# Reading a minibinder's interface with an archaeal MoaD/ThiS protein

The starting design is a helical minibinder set against a MoaD/ThiS family protein from a Candidatus Bathyarchaeota archaeon. Every structure and binding outcome here is computed, not measured.

Target: MNIELELLGALARIAGSRSIRIEVADNATVRDVLSMVRGMQRGIEEYIVLSENRVSNVIVLVDGRDIGVLDGVETKLRDGSKVTLIPVVHGG

Starting binder: PFDFSKLSIEEAANLFGTLFKIYVEGGGKDPVLLQRLKDLEAEMKKRIKEDPESKKIVNEILFEAFLEMQ

Modelled complex:
Amino acid sequence: MNIELELLGALARIAGSRSIRIEVADNATVRDVLSMVRGMQRGIEEYIVLSENRVSNVIVLVDGRDIGVLDGVETKLRDGSKVTLIPVVHGG
Amino acid sequence: PFDFSKLSIEEAANLFGTLFKIYVEGGGKDPVLLQRLKDLEAEMKKRIKEDPESKKIVNEILFEAFLEMQ
């Protein structure tokens, strides 16, 4: 299935785009998308710190809703879901 | 909860403006976004208390964010 990845702030600059279409497995979760994005380009992994049940350094929305009101990183995605990443670290 | 204390005051104000727009556009009902906004507000108030010059920076950034919503 296809996911629209929206990247804000520093993530957009590192990726070179504010919007990227990615193809994922039909049963993909937010965790699966975050893992894929961490591997896309050097420098992104500092903004996406995954643990067993949460993500740090980035706010994640699915279709405009914070994953904290959904199933967190285990939120299941649908074909055409919009995943938005808003970085919350740093400065440097 | 995120640790917003590592953001610059400009970064905190810009993030607040971004999340506020999303929160309002989503109908003003997402309790997680609301809590993030409250935490950012607390951090900005703390910084303004420690360095009152930061108030001008926050006001300028948030004023521009509110204009973009119109």
């Amino acid at each position: 299935m296809n996911i629209e990845l929206e990247l804000l702030g520093a993530l957009a600059r590192i990726a070179g785009s504010r919007s990227i279409r990615i193809e994922v497995a039909d049963n993909a979760t937010v965790r699966d998308v975050l893992s894929m994005v961490r591997g896309m380009q050097r420098g992104i992994e500092e903004y996406i710190v995954l643990s067993e049940n949460r993500v740090s350094n980035v706010i994640v929305l699915v279709d405009g809703r914070d994953i904290g009101v959904l199933d967190g990183v285990e939120t299941k995605l649908r074909d055409g879901s919009k995943v938005t990443l808003i970085p919350v670290v740093h400065g440097g | 909860p995120f640790d917003f204390s590592k953001l610059s005051i400009e970064e905190a104000a810009n993030l607040f403006g971004t999340l506020f727009k999303i929160y309002v556009e989503g109908g003003g009902k997402d309790p997680v976004l609301l809590q993030r906004l409250k935490d950012l507000e607390a951090e900005m108030k703390k910084r303004i208390k420690e360095d009152p010059e930061s108030k001008k920076i926050v006001n300028e950034i948030l004023f521009e964010a509110f204009l973009e919503m119109q």

The binder's opening loop and the start of helix 1 meet the target's C-terminal tail, around Val88. Further along, helix 1 crosses the target's strand residues Ile59 and Leu61, while helix 2 and the loop before it lie against the target's Asp66, Gly68 and Val69.

Each step alters the template, meaning the best design so far. Swapped residues always belong to the binder, and the residues they touch to the target.

## The target's tail and Asp66

What happens on swapping Phe4 to Leu and Arg36 to His? Phe4 rests on the target's Val88, while Arg36 lies against Ile59 and forms a salt bridge with Asp66. Computed binding hardly moves, so the template stays. Leu4 only grazes Val88, but His36 keeps Ile59 and hydrogen-bonds to Asp66, which may substitute for the charge pair.

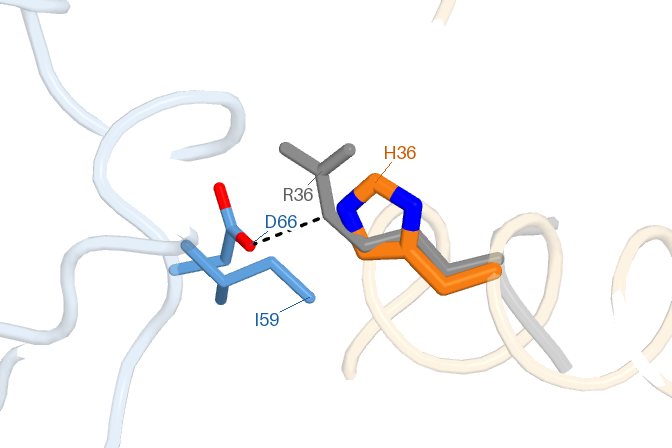
Arg36 to His beside the target's Ile59 and Asp66, with the old side chain gray, the new one orange and target residues blue. Here and below, any dashes link polar atoms that lie close in one sampled model; a bond that most other predictions lack is treated as absent in the text.

How does Arg36 to His fare alongside Leu33 to Pro? Both original residues touch the target's Asp66. The pair is predicted to be severely damaging and is dropped. No reliable pose emerges. Since His36 was tolerated before, suspicion falls on proline, which lacks the backbone NH needed within helix 2.

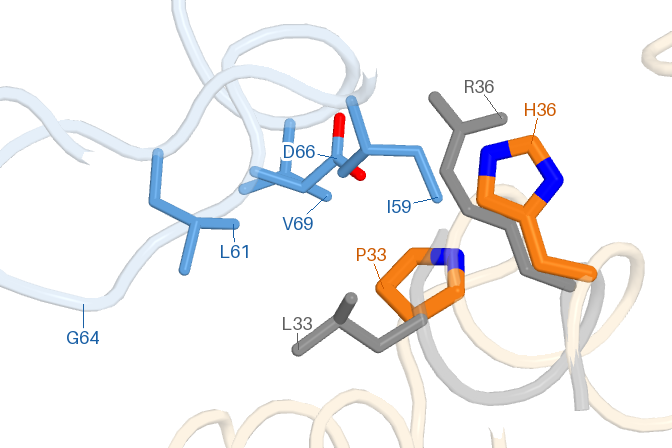
Arg36 to His and Leu33 to Pro near the target's Ile59, Asp66 and Val69.

What about Glu11 to Gln, where the glutamate hydrogen-bonds to the backbone of the target's Gly91? The prediction is about level, and the template stands. Gln11 just brushes His90 and Gly91, suggesting that the hydrogen bond contributes little.

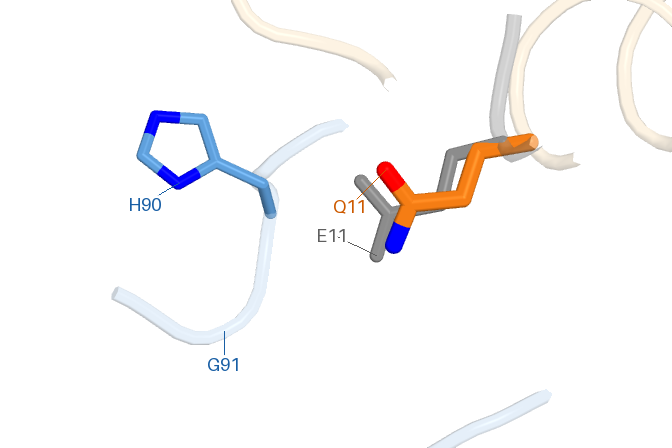
Glu11 to Gln beside the target's His90 and Gly91.

Does Lys6 to Arg matter, given that this loop lysine lightly touches the target's His90? It is predicted to be tolerated, without gain, and is not kept. Arg6 skims the tail from Val89 to Gly92, and the binder's Leu15 loses Val88. Neither long cation seems to grip here.

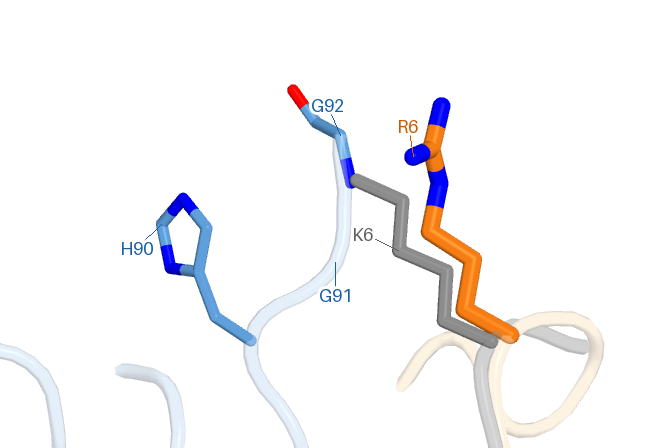
Lys6 to Arg near the target's His90, Gly91 and Gly92.

What follows from Leu7 to Tyr with Leu15 to Ala? Both leucines sit on the target's Val88, and Leu7 also reaches Val89. This design is far less likely to bind, by the model, and is discarded. Its placement is uncertain. Tyrosine may crowd the valines, or alanine may leave a gap.

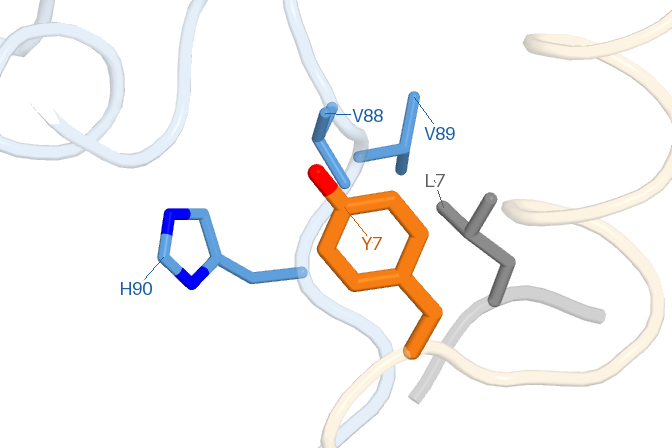
Leu7 to Tyr by the target's Val88, Val89 and His90.

How do Phe4 to Tyr, Leu7 to Phe and Glu11 to Gln do together? The originals touch the target's Val88, both valines, and Gly91, respectively. The trio comes out behind in the prediction, leaving the template unchanged. Tyr4 has no stable contact, Phe7 keeps only Val88, Gln11 grazes Val89, and the binder's Phe2 loses Ser56, Asn57 and Val58. Gln11 was neutral alone, so the bulkier loop residues probably disturb the fit.

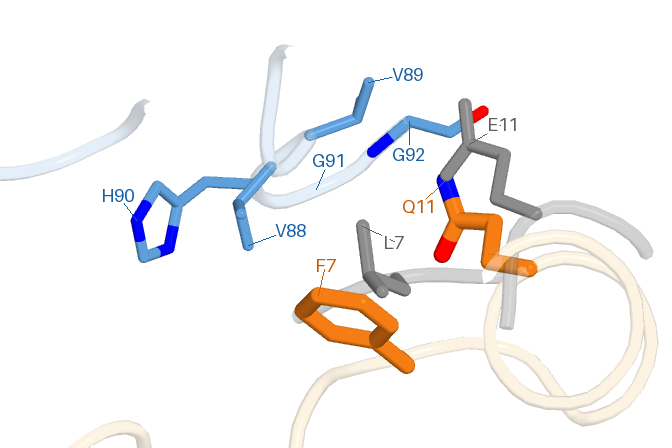
Leu7 to Phe and Glu11 to Gln along the target's tail, Val88 to Gly92.

What comes of Glu11 to Phe with Val32 to Ile? Glu11 bonds to the target's Gly91, and Val32 sits against Asp66, Gly68 and Val69. Computed binding goes up, and this design becomes the template. Phe11 lies across Val88, Val89 and His90, while Ile32 keeps valine's partners. A ring covering nonpolar surface plausibly outweighs one exposed hydrogen bond, though neither swap is tested alone.

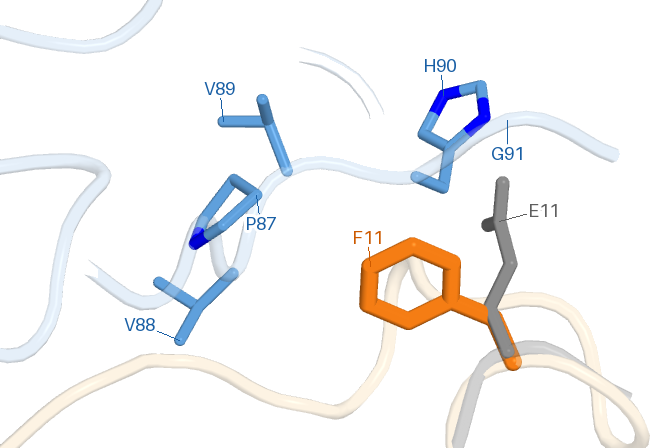
Glu11 to Phe against the target's Pro87 to Gly91.

## The target's strands and neighboring loop

What is the effect of Leu7 to Phe, Leu19 to Phe and Arg36 to Lys? Leu7 now touches the target's Val89, the other two meet Ile59, and Arg36 also pairs with Asp66. A much weaker binder is expected, and the swaps are set aside. The model finds no trustworthy pose. The rings may be too bulky, or lysine may poorly mimic arginine's flat, branched tip.

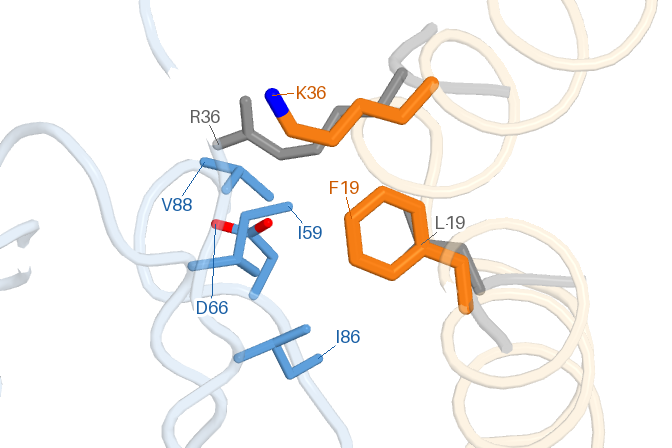
Leu19 to Phe and Arg36 to Lys near the target's Ile59, Asp66, Ile86 and Val88.

How does Ile22 to Tyr turn out, in helix 1, where isoleucine touches the target's Leu61? The swap is predicted to be advantageous and joins the template. Tyr22 covers Leu61, Thr84 and Ile86 and hydrogen-bonds to Glu6, while the binder's Thr18 gains Ile86. Tyrosine seems to suit this patch by offering a ring to its nonpolar side chains and a hydroxyl to the acid beside them.

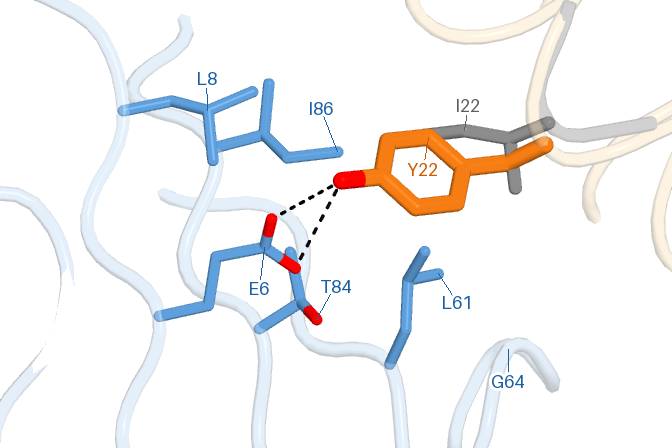
Ile22 to Tyr among the target's Glu6, Leu61, Thr84 and Ile86.

Where do Tyr22 to Ala and Ile32 to Lys lead? Tyr22 spans that strand patch, and Ile32 meets the target's Asp66, Gly68 and Val69. Computed binding falls sharply, so the template holds. No dependable pose remains. Alanine cannot cover the patch, and lysine may bring charge into a snug contact; either could be responsible.

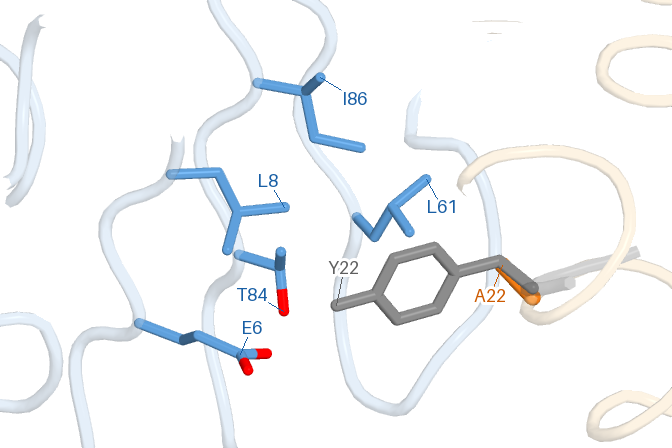
Tyr22 to Ala by the target's Glu6, Leu61, Thr84 and Ile86.

What about Tyr22 to Asn and Ile32 to Asn at those same sites, plus Phe4 to Val, where the ring rests on the target's Val88? The design comes out far behind in the prediction and is dropped. The model cannot place it with confidence, perhaps because all three swaps remove nonpolar surface and asparagine also favors helices poorly.

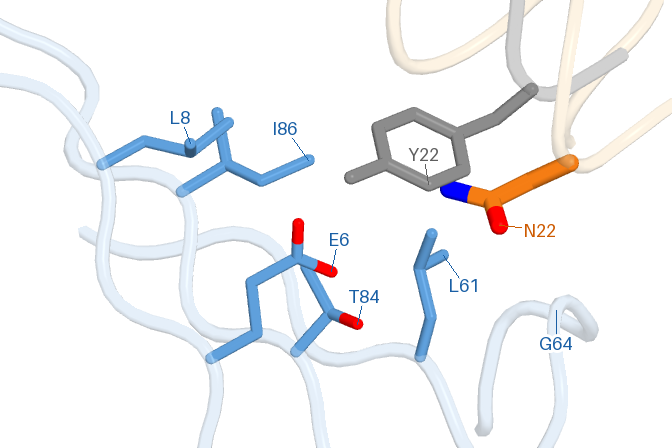
Tyr22 to Asn near the target's Glu6, Leu61, Thr84 and Ile86.

What does Asp30 to His do? This loop aspartate touches the target's Val69 and hydrogen-bonds to the backbone of Asp66. By the model, binding becomes much less likely, and Asp30 stays. There is no convincing pose. A small hydrogen-bond acceptor seems to fit here, and may also cap helix 2, roles that a bulkier ring could fill badly.

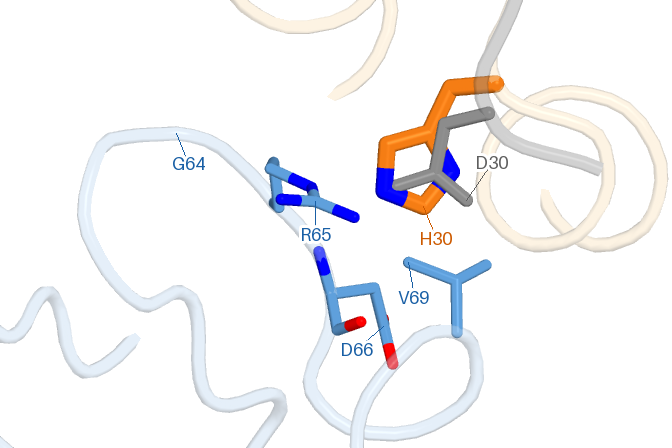
Asp30 to His beside the target's Gly64, Arg65, Asp66 and Val69.

## The edges of the interface

How do Phe2 to Ile, Gly26 to Glu and Asn59 to Asp fare? Phe2 touches the target's Ser56 through Ile59, plus Val88, while the other two have no lasting target contact. This design is expected to be a stronger binder and becomes the template. Ile2 keeps just Ile59 and Val88, Glu26 settles against Gly64 and Arg65, and Asp59 in helix 3 still has no steady partner. Glu26 may help by stabilizing helix 1 and placing negative charge near arginine, but the credit cannot be divided.

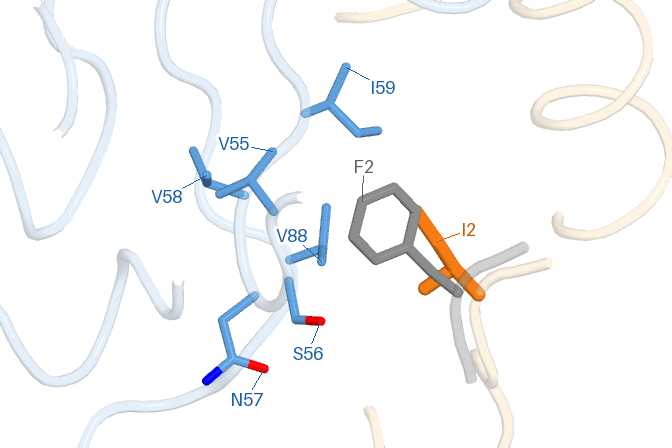
Phe2 to Ile near the target's Val55 to Ile59 and Val88.

What results from Lys6 to Gly, Ser8 to Glu and Phe11 to Glu? Lys6 brushes the target's His90, Ser8 bonds to it through the backbone, and Phe11 covers it and Val88. Computed binding drops steeply, and the template is retained. The binder shifts: Gly6 grazes Val89, neither glutamate holds a contact, and its Leu15 leaves Val88. Losing the ring may contribute, although earlier templates managed with Glu11, so the loop swaps are suspects too.

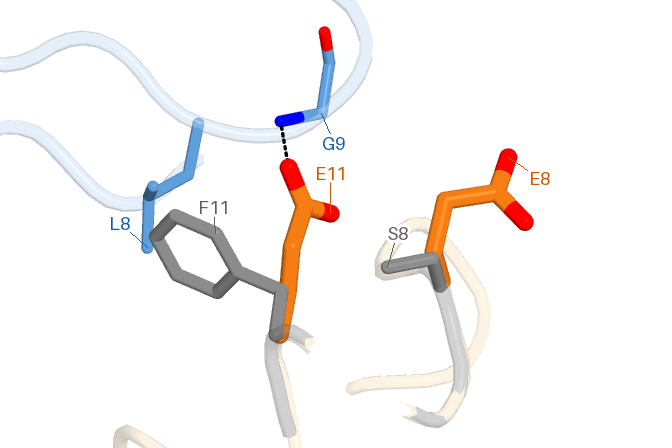
Phe11 to Glu and Ser8 to Glu near the target's Leu8 and Gly9, with the old binder overlaid on the new pose.

How about Leu7 to Ile, Leu19 to Gln and Leu33 to Tyr? Leu7 now only skims the target's tail, Leu19 rests on Ile59, and Leu33 on Asp66. The set is predicted to be highly damaging and is not adopted. With no credible pose, one can only guess that glutamine is too polar for Ile59 or tyrosine too large beside Asp66.

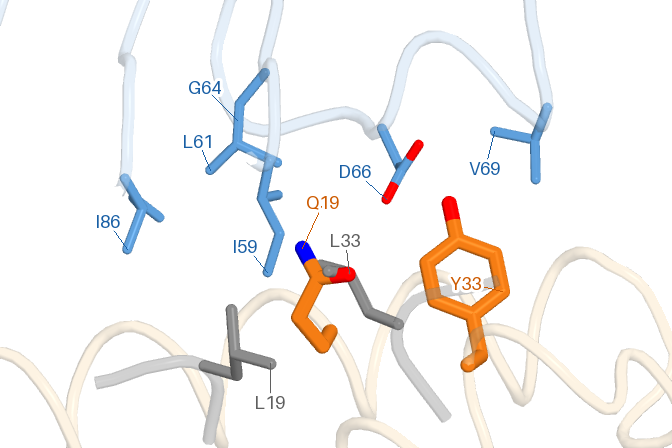
Leu33 to Tyr and Leu19 to Gln near the target's Ile59, Leu61, Asp66 and Val69.

What happens with Leu7 to Val, Ser8 to Ala and Ile32 to Leu? Leu7 skims the target's tail, Ser8's backbone bonds to His90, and Ile32 meets Asp66, Gly68 and Val69. The model expects a far weaker binder, so the template stays. No clear pose forms, and the contacts do not explain why such mild swaps cost so much.

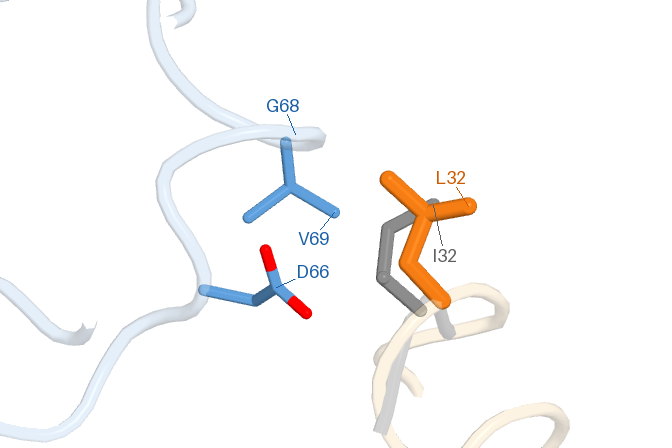
Ile32 to Leu beside the target's Asp66, Gly68 and Val69.

## The whole interface

The best design carries Phe2 to Ile, Glu11 to Phe, Ile22 to Tyr, Gly26 to Glu, Val32 to Ile and Asn59 to Asp. It comes out far ahead of the start in the prediction, with a confidently modelled interface.

Final binder: PIDFSKLSIEFAANLFGTLFKYYVEEGGKDPILLQRLKDLEAEMKKRIKEDPESKKIVDEILFEAFLEMQ

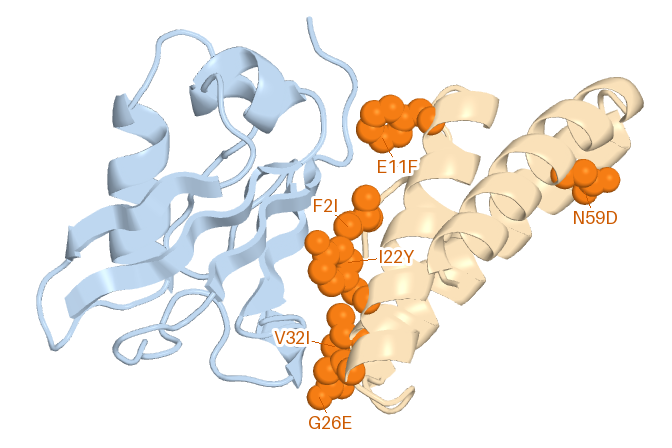
The final complex, with the target pale blue, the binder pale orange and side chains that differ from the start as orange spheres.

The predictions favor nonpolar cover for the target's Val88 and Ile59, supplied by the binder's Ile2, Phe11, Leu15 and Leu19, with Ser8's backbone holding the target's His90. The clearest single gain is the binder's Tyr22, whose ring and hydroxyl match the target's Leu61, Thr84, Ile86 and Glu6.

Around the target's Asp66 and Val69, the predictions favor a binder with a small acceptor at 30, valine or isoleucine at 32, leucine at 33 and a hydrogen-bond donor at 36. Glu26 fits beside the target's Arg65.

They argue against histidine at binder position 30 and, probably, proline at 33. Replacing the binder's Leu7 or Leu19, shrinking Tyr22 or making position 32 polar also looks risky, though each of these appears only alongside other swaps.